User: A phenylalanine on a loop of the target, flanked in sequence by isoleucines, stands out in this site. The protein is a bacterial member of the YhcH/YjgK/YiaL family, and the binder is a 93-residue minibinder.

Target sequence: MILDSLENSKRIECIHPLFKQAFDYVKSTDFSKMEDGKYDIADAGFTVSIASLFGKEKSEAAIETHKKFIDIQFPLLGVEKIGWKPGDQLLEESVPYNEEQDIAFYIDKPTAYTKIYPGQFAIYFPEDGHAPGIGQGNIRKVVIKIPVQ

Starting binder: MRRRRDDDDDDFDDEDYRKIRQAIIDMLNSDDDFIDQLGPAFILIYKIIKALGDEDLAEEYREFIRKAKTGKEFRRALRRLLGIVLRRLRRRR

The predicted pose of the binder on its target:
Amino acid sequence: MILDSLENSKRIECIHPLFKQAFDYVKSTDFSKMEDGKYDIADAGFTVSIASLFGKEKSEAAIETHKKFIDIQFPLLGVEKIGWKPGDQLLEESVPYNEEQDIAFYIDKPTAYTKIYPGQFAIYFPEDGHAPGIGQGNIRKVVIKIPVQ
Amino acid sequence: MRRRRDDDDDDFDDEDYRKIRQAIIDMLNSDDDFIDQLGPAFILIYKIIKALGDEDLAEEYREFIRKAKTGKEFRRALRRLLGIVLRRLRRRR
Repeated sequence: MILDSLENSKRIECIHPLFKQAFDYVKSTDFSKMEDGKYDIADAGFTVSIASLFGKEKSEAAIETHKKFIDIQFPLLGVEKIGWKPGDQLLEESVPYNEEQDIAFYIDKPTAYTKIYPGQFAIYFPEDGHAPGIGQGNIRKVVIKIPVQ
Repeated sequence: MRRRRDDDDDDFDDEDYRKIRQAIIDMLNSDDDFIDQLGPAFILIYKIIKALGDEDLAEEYREFIRKAKTGKEFRRALRRLLGIVLRRLRRRR
């Protein structure tokens, strides 16, 4: 997983061919003028979702994994805490992987938690178990899904 | 904790029933964005099936989730599995 300031994105943009374009899109877009929902960005190769949620307790957050997509999380409003556990140490799948939705869930407890503030980003690869949505009050964020290859 | 519990009361309190009820409400309100809304409900169903020790039901649960492709199919699976587990819980009371 990667956690950094949006200002430092250039040092990790070489990791994937679509990262530069994804970060450029986020930096050039005024999301305060957009509604929540899914957006297909023409010719981009990635999808953009704008979501609002009410922050939940740690005990209510489940670890999820993806196989087909990398998640880049960009907070817009509020502070989100995300649990983390390395995928190779995940022990108990509670919801088996679904190919169409590209998701599985685990009842494992995260081994680390990170707070992600507006102006920061977090990247979760298929090897990263992550438990999103922990916090107090309203959270609004952008999630970019980038195909693994 | 040295042993897994097999006691009915320890696994399915009033909060568990409230979570199951909320999962049904979320299913009725969520047509096509189902996994983000229904994940917690399926996790709760998994915990109930594990507590029941019913391996055939556990395999049925896994197959329904693996095969579902649409929100309607996930809702159908959730509704079916919820009916089974709630019936089993009522029988044990």

How do they meet?

Model: The structures and outcomes here all come from computation, and none reflects a measured affinity. That phenylalanine, the target's Phe105, lies against binder Ile43. Binder Ile35 rests on the target's Gln101 and Ile103, and binder Ile65 on its Val95 and Pro96. The binder's Tyr46 and Lys50 form a hydrogen bond and a salt bridge, respectively, with target Glu92. Each step alters the binder and is compared with the working design, the best so far.

User: What does Ile65Val, in helix 3, do?

Model: It is predicted to diminish binding, so it is dropped. Valine keeps the contact with target Pro96 and a backbone hydrogen bond to target Asn98, but no longer reaches Val95. Binder Arg66 also leaves Pro96. One carbon shorter, valine probably covers too little of this nonpolar patch.

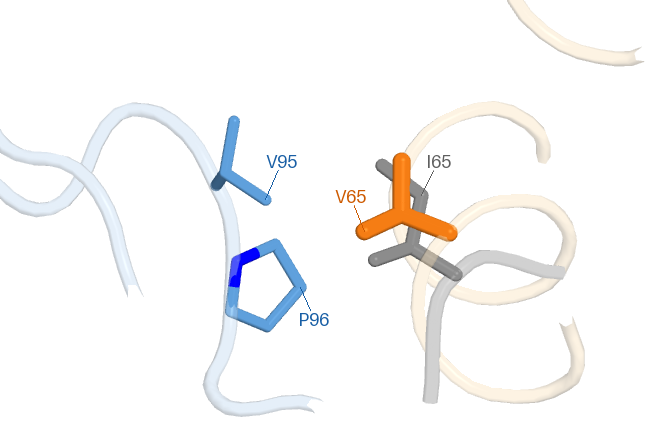
Ile65Val beside target Val95 and Pro96, with the old side chain gray, the new one orange and target residues blue. The close-ups each come from a single predicted structure, whose polar contacts are dashed; the description keeps to bonds found in a majority of the models.

User: What about Phe34Asn in a loop, Phe42Gln in helix 2, and Tyr61Lys and Ile65Arg in helix 3?

Model: The calculation strongly disfavors the set, and the binder cannot be placed reliably. The two phenylalanines only graze the target's Gln101 and Val95, while Tyr61 hydrogen-bonds to its Ser94 backbone and Ile65 covers Val95 and Pro96. Making all four polar may cost both interface and binder core, but no single change can be blamed.

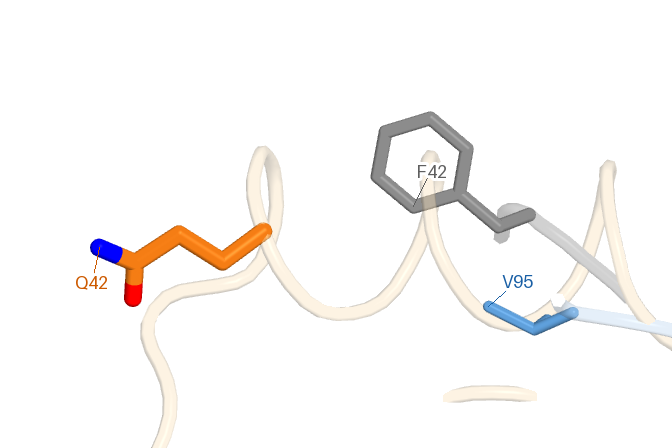
Phe42Gln near target Val95, with the variant laid onto the earlier design's pose.

User: And Ile35Val, in the loop before helix 2?

Model: This is predicted to boost binding and enters the working design. Valine stays against target Gln101 and gives up Ile103. A lost contact does not explain the gain.

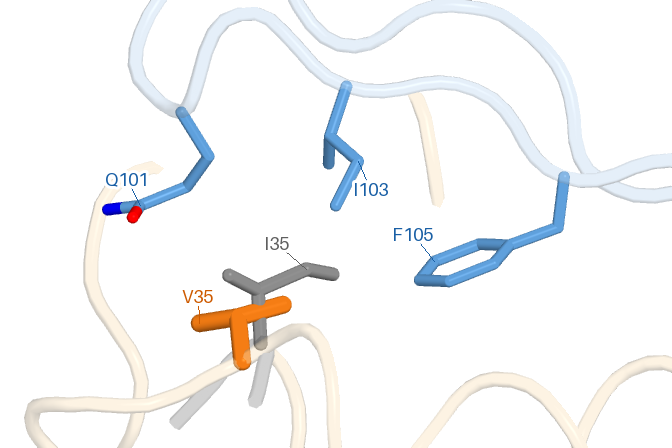
Ile35Val with target Gln101, Ile103 and Phe105.

User: How does Ile43Leu, in helix 2, fare?

Model: The calculation favors it, and it is kept. Isoleucine touches the target's Ala62 and Phe105; leucine retains Ala62 and trades Phe105 for Ile107. Binder Pro40 now meets target Lys56, and binder Tyr61 settles against Ser94. Meanwhile, binder Arg62 and Ile65 leave Pro96, and Ile65 loses its hydrogen bond to Asn98. Leucine branches farther from the backbone, which may seat the helix better on these nonpolar residues.

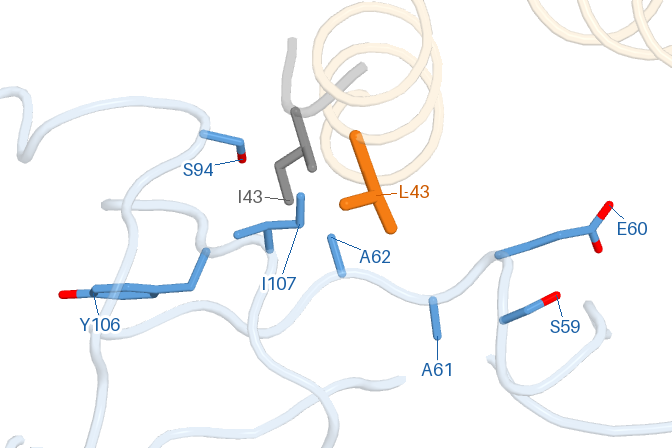
Ile43Leu among target residues including Ala62, Ser94 and Ile107.

User: What happens with Ala68His, in the loop after helix 3?

Model: It is predicted to diminish binding sharply and is discarded. Ala68 makes a backbone hydrogen bond to target Asn98, whereas the histidine variant has no dependable binding arrangement. The bulky ring may distort the loop that presents this backbone.

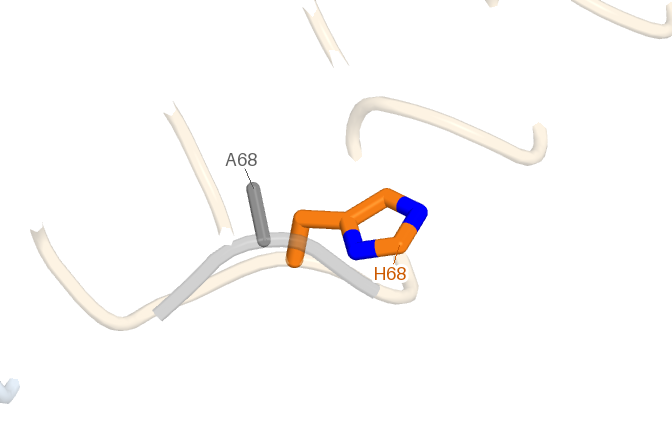
Ala68His laid onto the earlier design's pose, with no target residue close enough to draw.

User: Suppose Lys19Arg in helix 1, the loop changes Phe34Asp and Val35Ile, and Arg88Glu in helix 4 come together?

Model: They are favored by the calculation, and all four carry forward. Arg19 forms a salt bridge with target Glu60, where lysine has no lasting contact. Phe34 lies against the target's Lys38 and Ser49; aspartate instead pairs with the charge of Lys38. The restored Ile35 extends beyond Gln101 to Ile103 and Phe105, and adds a backbone hydrogen bond to Gln101. Position 88 stays off the interface.

Binder Phe42 also gains Phe105, and binder Asp36 is no longer close to the similarly charged target Glu64. Better charge matching and nonpolar coverage plausibly help, but the credit belongs to the group, especially as valine wins the earlier comparison at 35.

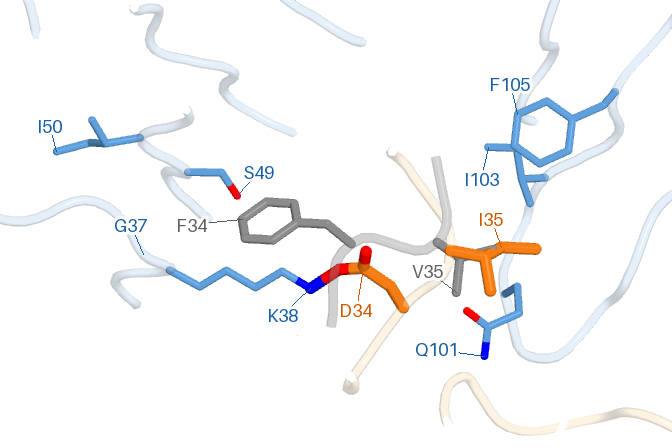
Val35Ile and Phe34Asp near target Lys38, Ser49, Gln101, Ile103 and Phe105.

User: What of Asp33Asn in the loop, Gly39Ala and Leu43Ala in helix 2, and Ile65Leu in helix 3?

Model: Together they are predicted to diminish binding, and are not kept. Ala43 only skims the target's Ser94 and Ile107, giving up leucine's hold on Ala62 and Ile107. Asn33 loses a faint touch on Gln101. Ala39 does lean on Phe105, and Leu65 adds Pro96 and a backbone hydrogen bond to Asn98. However, the salt bridges of binder Arg19 and Asp34 disappear, along with Ile35's hydrogen bond. These losses seem to outweigh the gains.

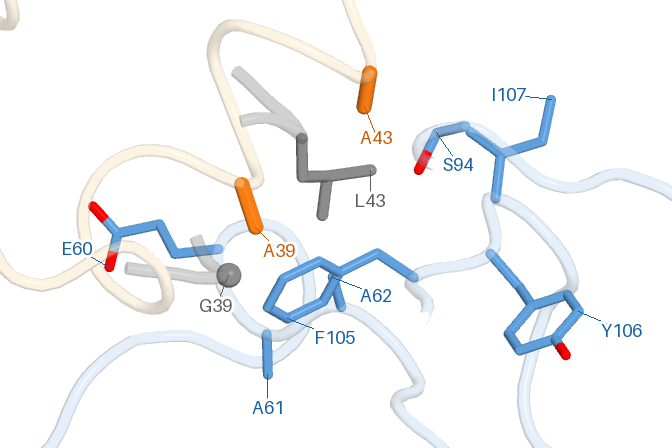
Leu43Ala and Gly39Ala near target Ala62, Ser94, Phe105 and Ile107.

User: And Gly53Asn, in the loop after helix 2?

Model: Predicted binding is essentially unchanged, so glycine stays. Neither residue engages the target. Binder Arg19 loses its salt bridge to target Glu60, apparently at little cost.

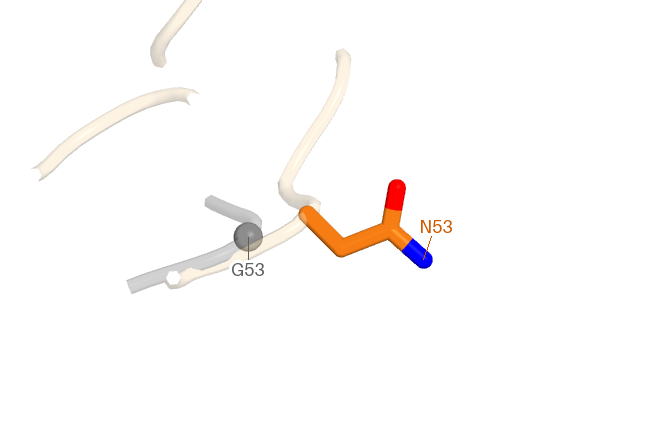
Gly53Asn, with no target residue near enough to show.

User: What does Ile49Ala, in helix 2, do?

Model: The calculation disfavors it, and isoleucine remains. Neither side chain holds a contact with the target. Binder Pro40 gains target Glu60 and Arg19 loses it, which hardly explains the result. Isoleucine may brace the binder's own helices in a way alanine cannot.

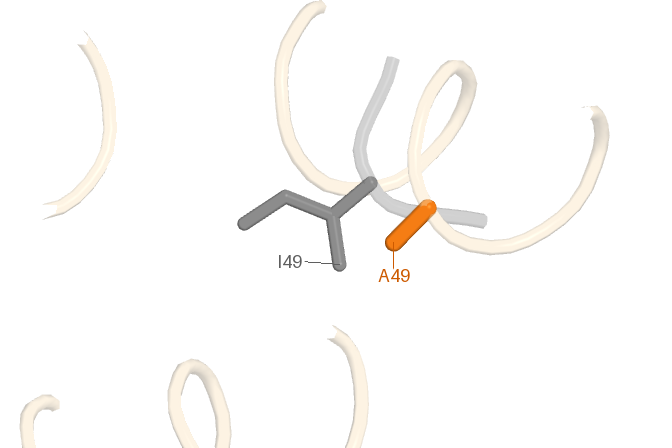
Ile49Ala, with no target residue within drawing range.

User: How about Gln22Arg, in helix 1?

Model: It makes no appreciable difference to predicted binding and is left out. Like glutamine, arginine finds no steady partner on the target. The Arg19 salt bridge again lapses.

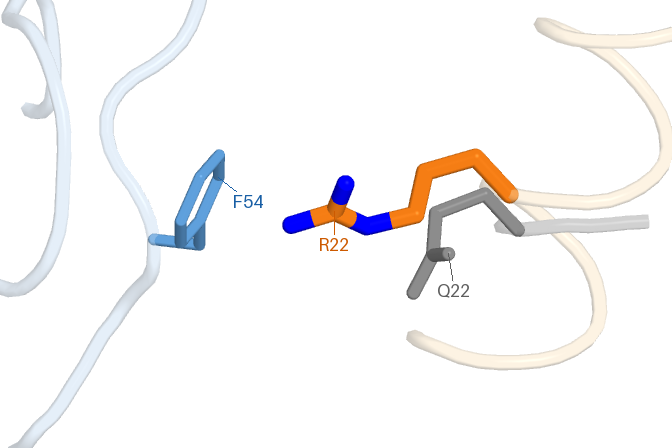
Gln22Arg with target Phe54.

User: What follows from Asp34Asn and Ile35Val in the loop, with Phe74His and Arg92Met in helix 4?

Model: A large drop in binding is predicted, so the working design stands. Neutral Asn34 loses the salt bridge to target Lys38, and Val35 touches only Gln101. Phe74 spans the target's Val95, Asn98 and Gln101, but the smaller, more polar histidine keeps just Val95. Binder position 92 is off the interface either way. Binder Phe42 and Tyr46 also come away from Phe105 and Ser94, respectively. The interface thins in several places, so the cause cannot be pinned on one change.

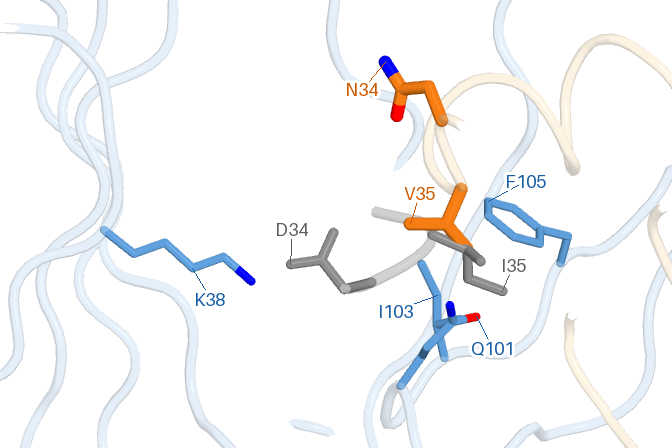
Ile35Val and Asp34Asn with target Lys38, Gln101, Ile103 and Phe105.

User: And the charge reversal Asp31Lys, in the same loop?

Model: The calculation is about neutral on it, and it is not adopted. Aspartate only brushes target Lys38, and lysine makes no lasting contact. Binder Asp36 nears target Glu64, while Arg19 and Phe42 lose Glu60 and Phe105, with little net effect.

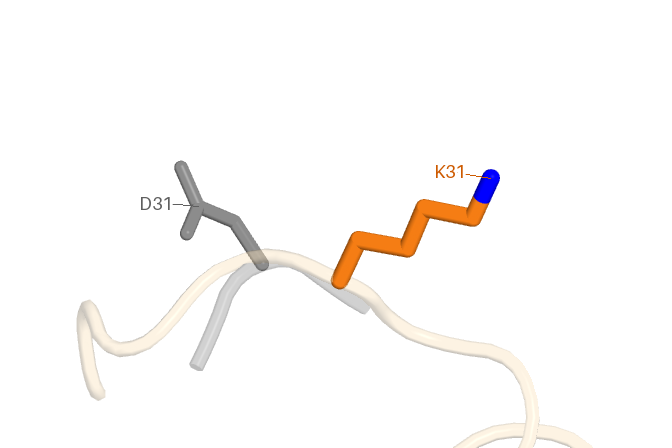
Asp31Lys, with the old binder laid onto the new pose and no target residue close enough to draw.

User: What about Gln37Glu and Lys69Glu in loops, Lys47Gln in helix 2 and Tyr61Phe in helix 3?

Model: These are heavily disfavored by the calculation and set aside. No trustworthy complex emerges. In the working design, Gln37 and Lys47 lightly touch the target's Ala51 and Ser59, Lys69 has a backbone hydrogen bond to Gln101, and Tyr61 bonds to the Ser94 backbone. Phenylalanine lacks tyrosine's hydroxyl, and the other changes make the binder more negative against a site rich in glutamates. Either could contribute.

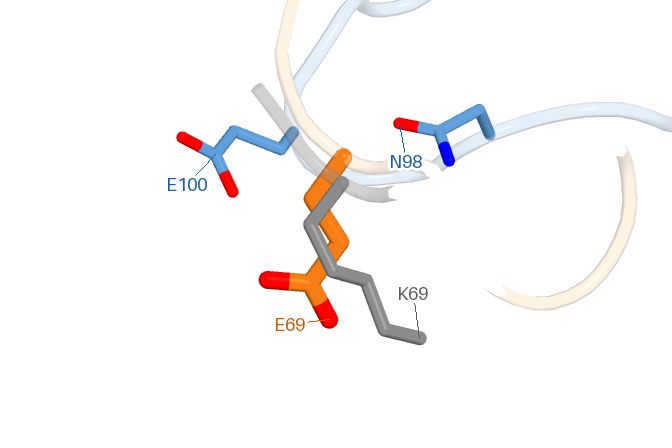
Lys69Glu near target Asn98 and Glu100, with the variant laid onto the earlier design's pose.

User: How do Asp36Glu in the loop, Leu38Tyr and Leu43Ile in helix 2, and Phe74Trp in helix 4 fare?

Model: They are predicted to diminish binding greatly, and none is kept. Asp36 only grazes the target, but the longer Glu36 presses on Glu64 and Ile103, bringing its charge near the target's acidic Glu64 and Asp71. Tyr38 loses leucine's slight touch on Phe105, while Ile43 retains Ala62 and Ile107. Trp74 keeps Val95 and Asn98, trading Gln101 for Ile103 and Phe105. Binder Asp34 loses its salt bridge, and Ile35 loses both its hydrogen bond and Phe105. Repulsion and crowding are plausible causes, though neither is isolated.

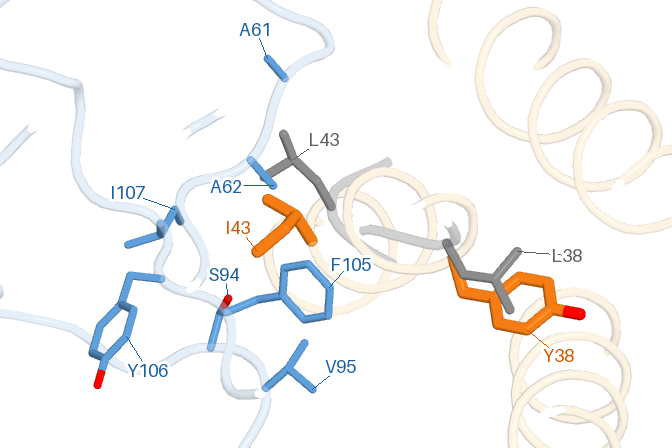
Leu43Ile and Leu38Tyr near target Ala62, Val95, Phe105 and Ile107.

User: And Arg66Ala, in helix 3?

Model: Predicted binding holds about level, and arginine stays. In this working design neither residue has a steady target contact, so the long side chain appears dispensable.

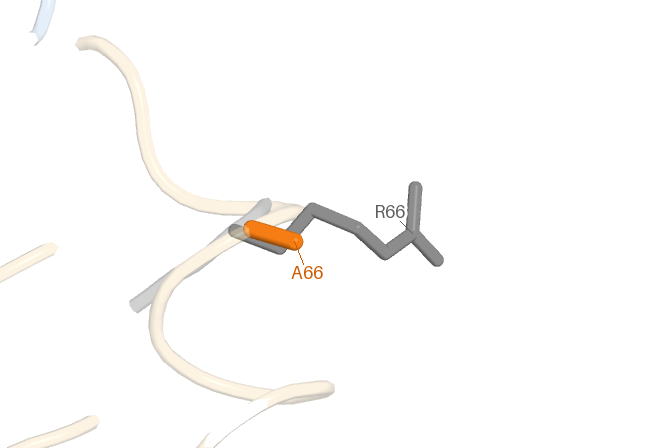
Arg66Ala, with no target residue close enough to appear.

User: Which design is best overall?

Model: The one carrying Lys19Arg, Phe34Asp, Ile43Leu and Arg88Glu, with Ile35 restored. The calculation favors it far above the start and models its interface with confidence.

Final binder: MRRRRDDDDDDFDDEDYRRIRQAIIDMLNSDDDDIDQLGPAFLLIYKIIKALGDEDLAEEYREFIRKAKTGKEFRRALRRLLGIVLRELRRRR

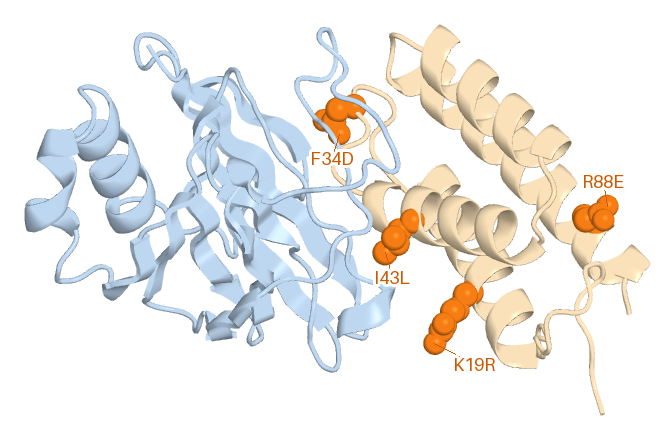
The whole final complex, with the target pale blue, the binder pale orange and side chains that differ from the start as orange spheres.

User: What does this target want from a binder?

Model: The predictions favor nonpolar coverage edged with polar partners. On the binder, that means leucine at 43 against target Ala62 and Ile107, and isoleucine rather than valine at 65 against Val95. The best design also places Phe42 and Phe74 on Val95, and Ile35 on Gln101, Ile103 and Phe105, though the preference at 35 may depend on context.

Around these, binder Tyr46 and Lys50 pair with target Glu92, Tyr61 with the Ser94 backbone, and Asp34 with Lys38. None of those pairings is tested alone, and the bridge from binder Arg19 to Glu60 looks optional.

The predictions argue against histidine at binder position 68 and against trimming Ile49, even though it lies off the interface. More tentatively, they disfavor polar replacements for the nonpolar contact residues and extending negative charge toward the target's Glu64 and Asp71.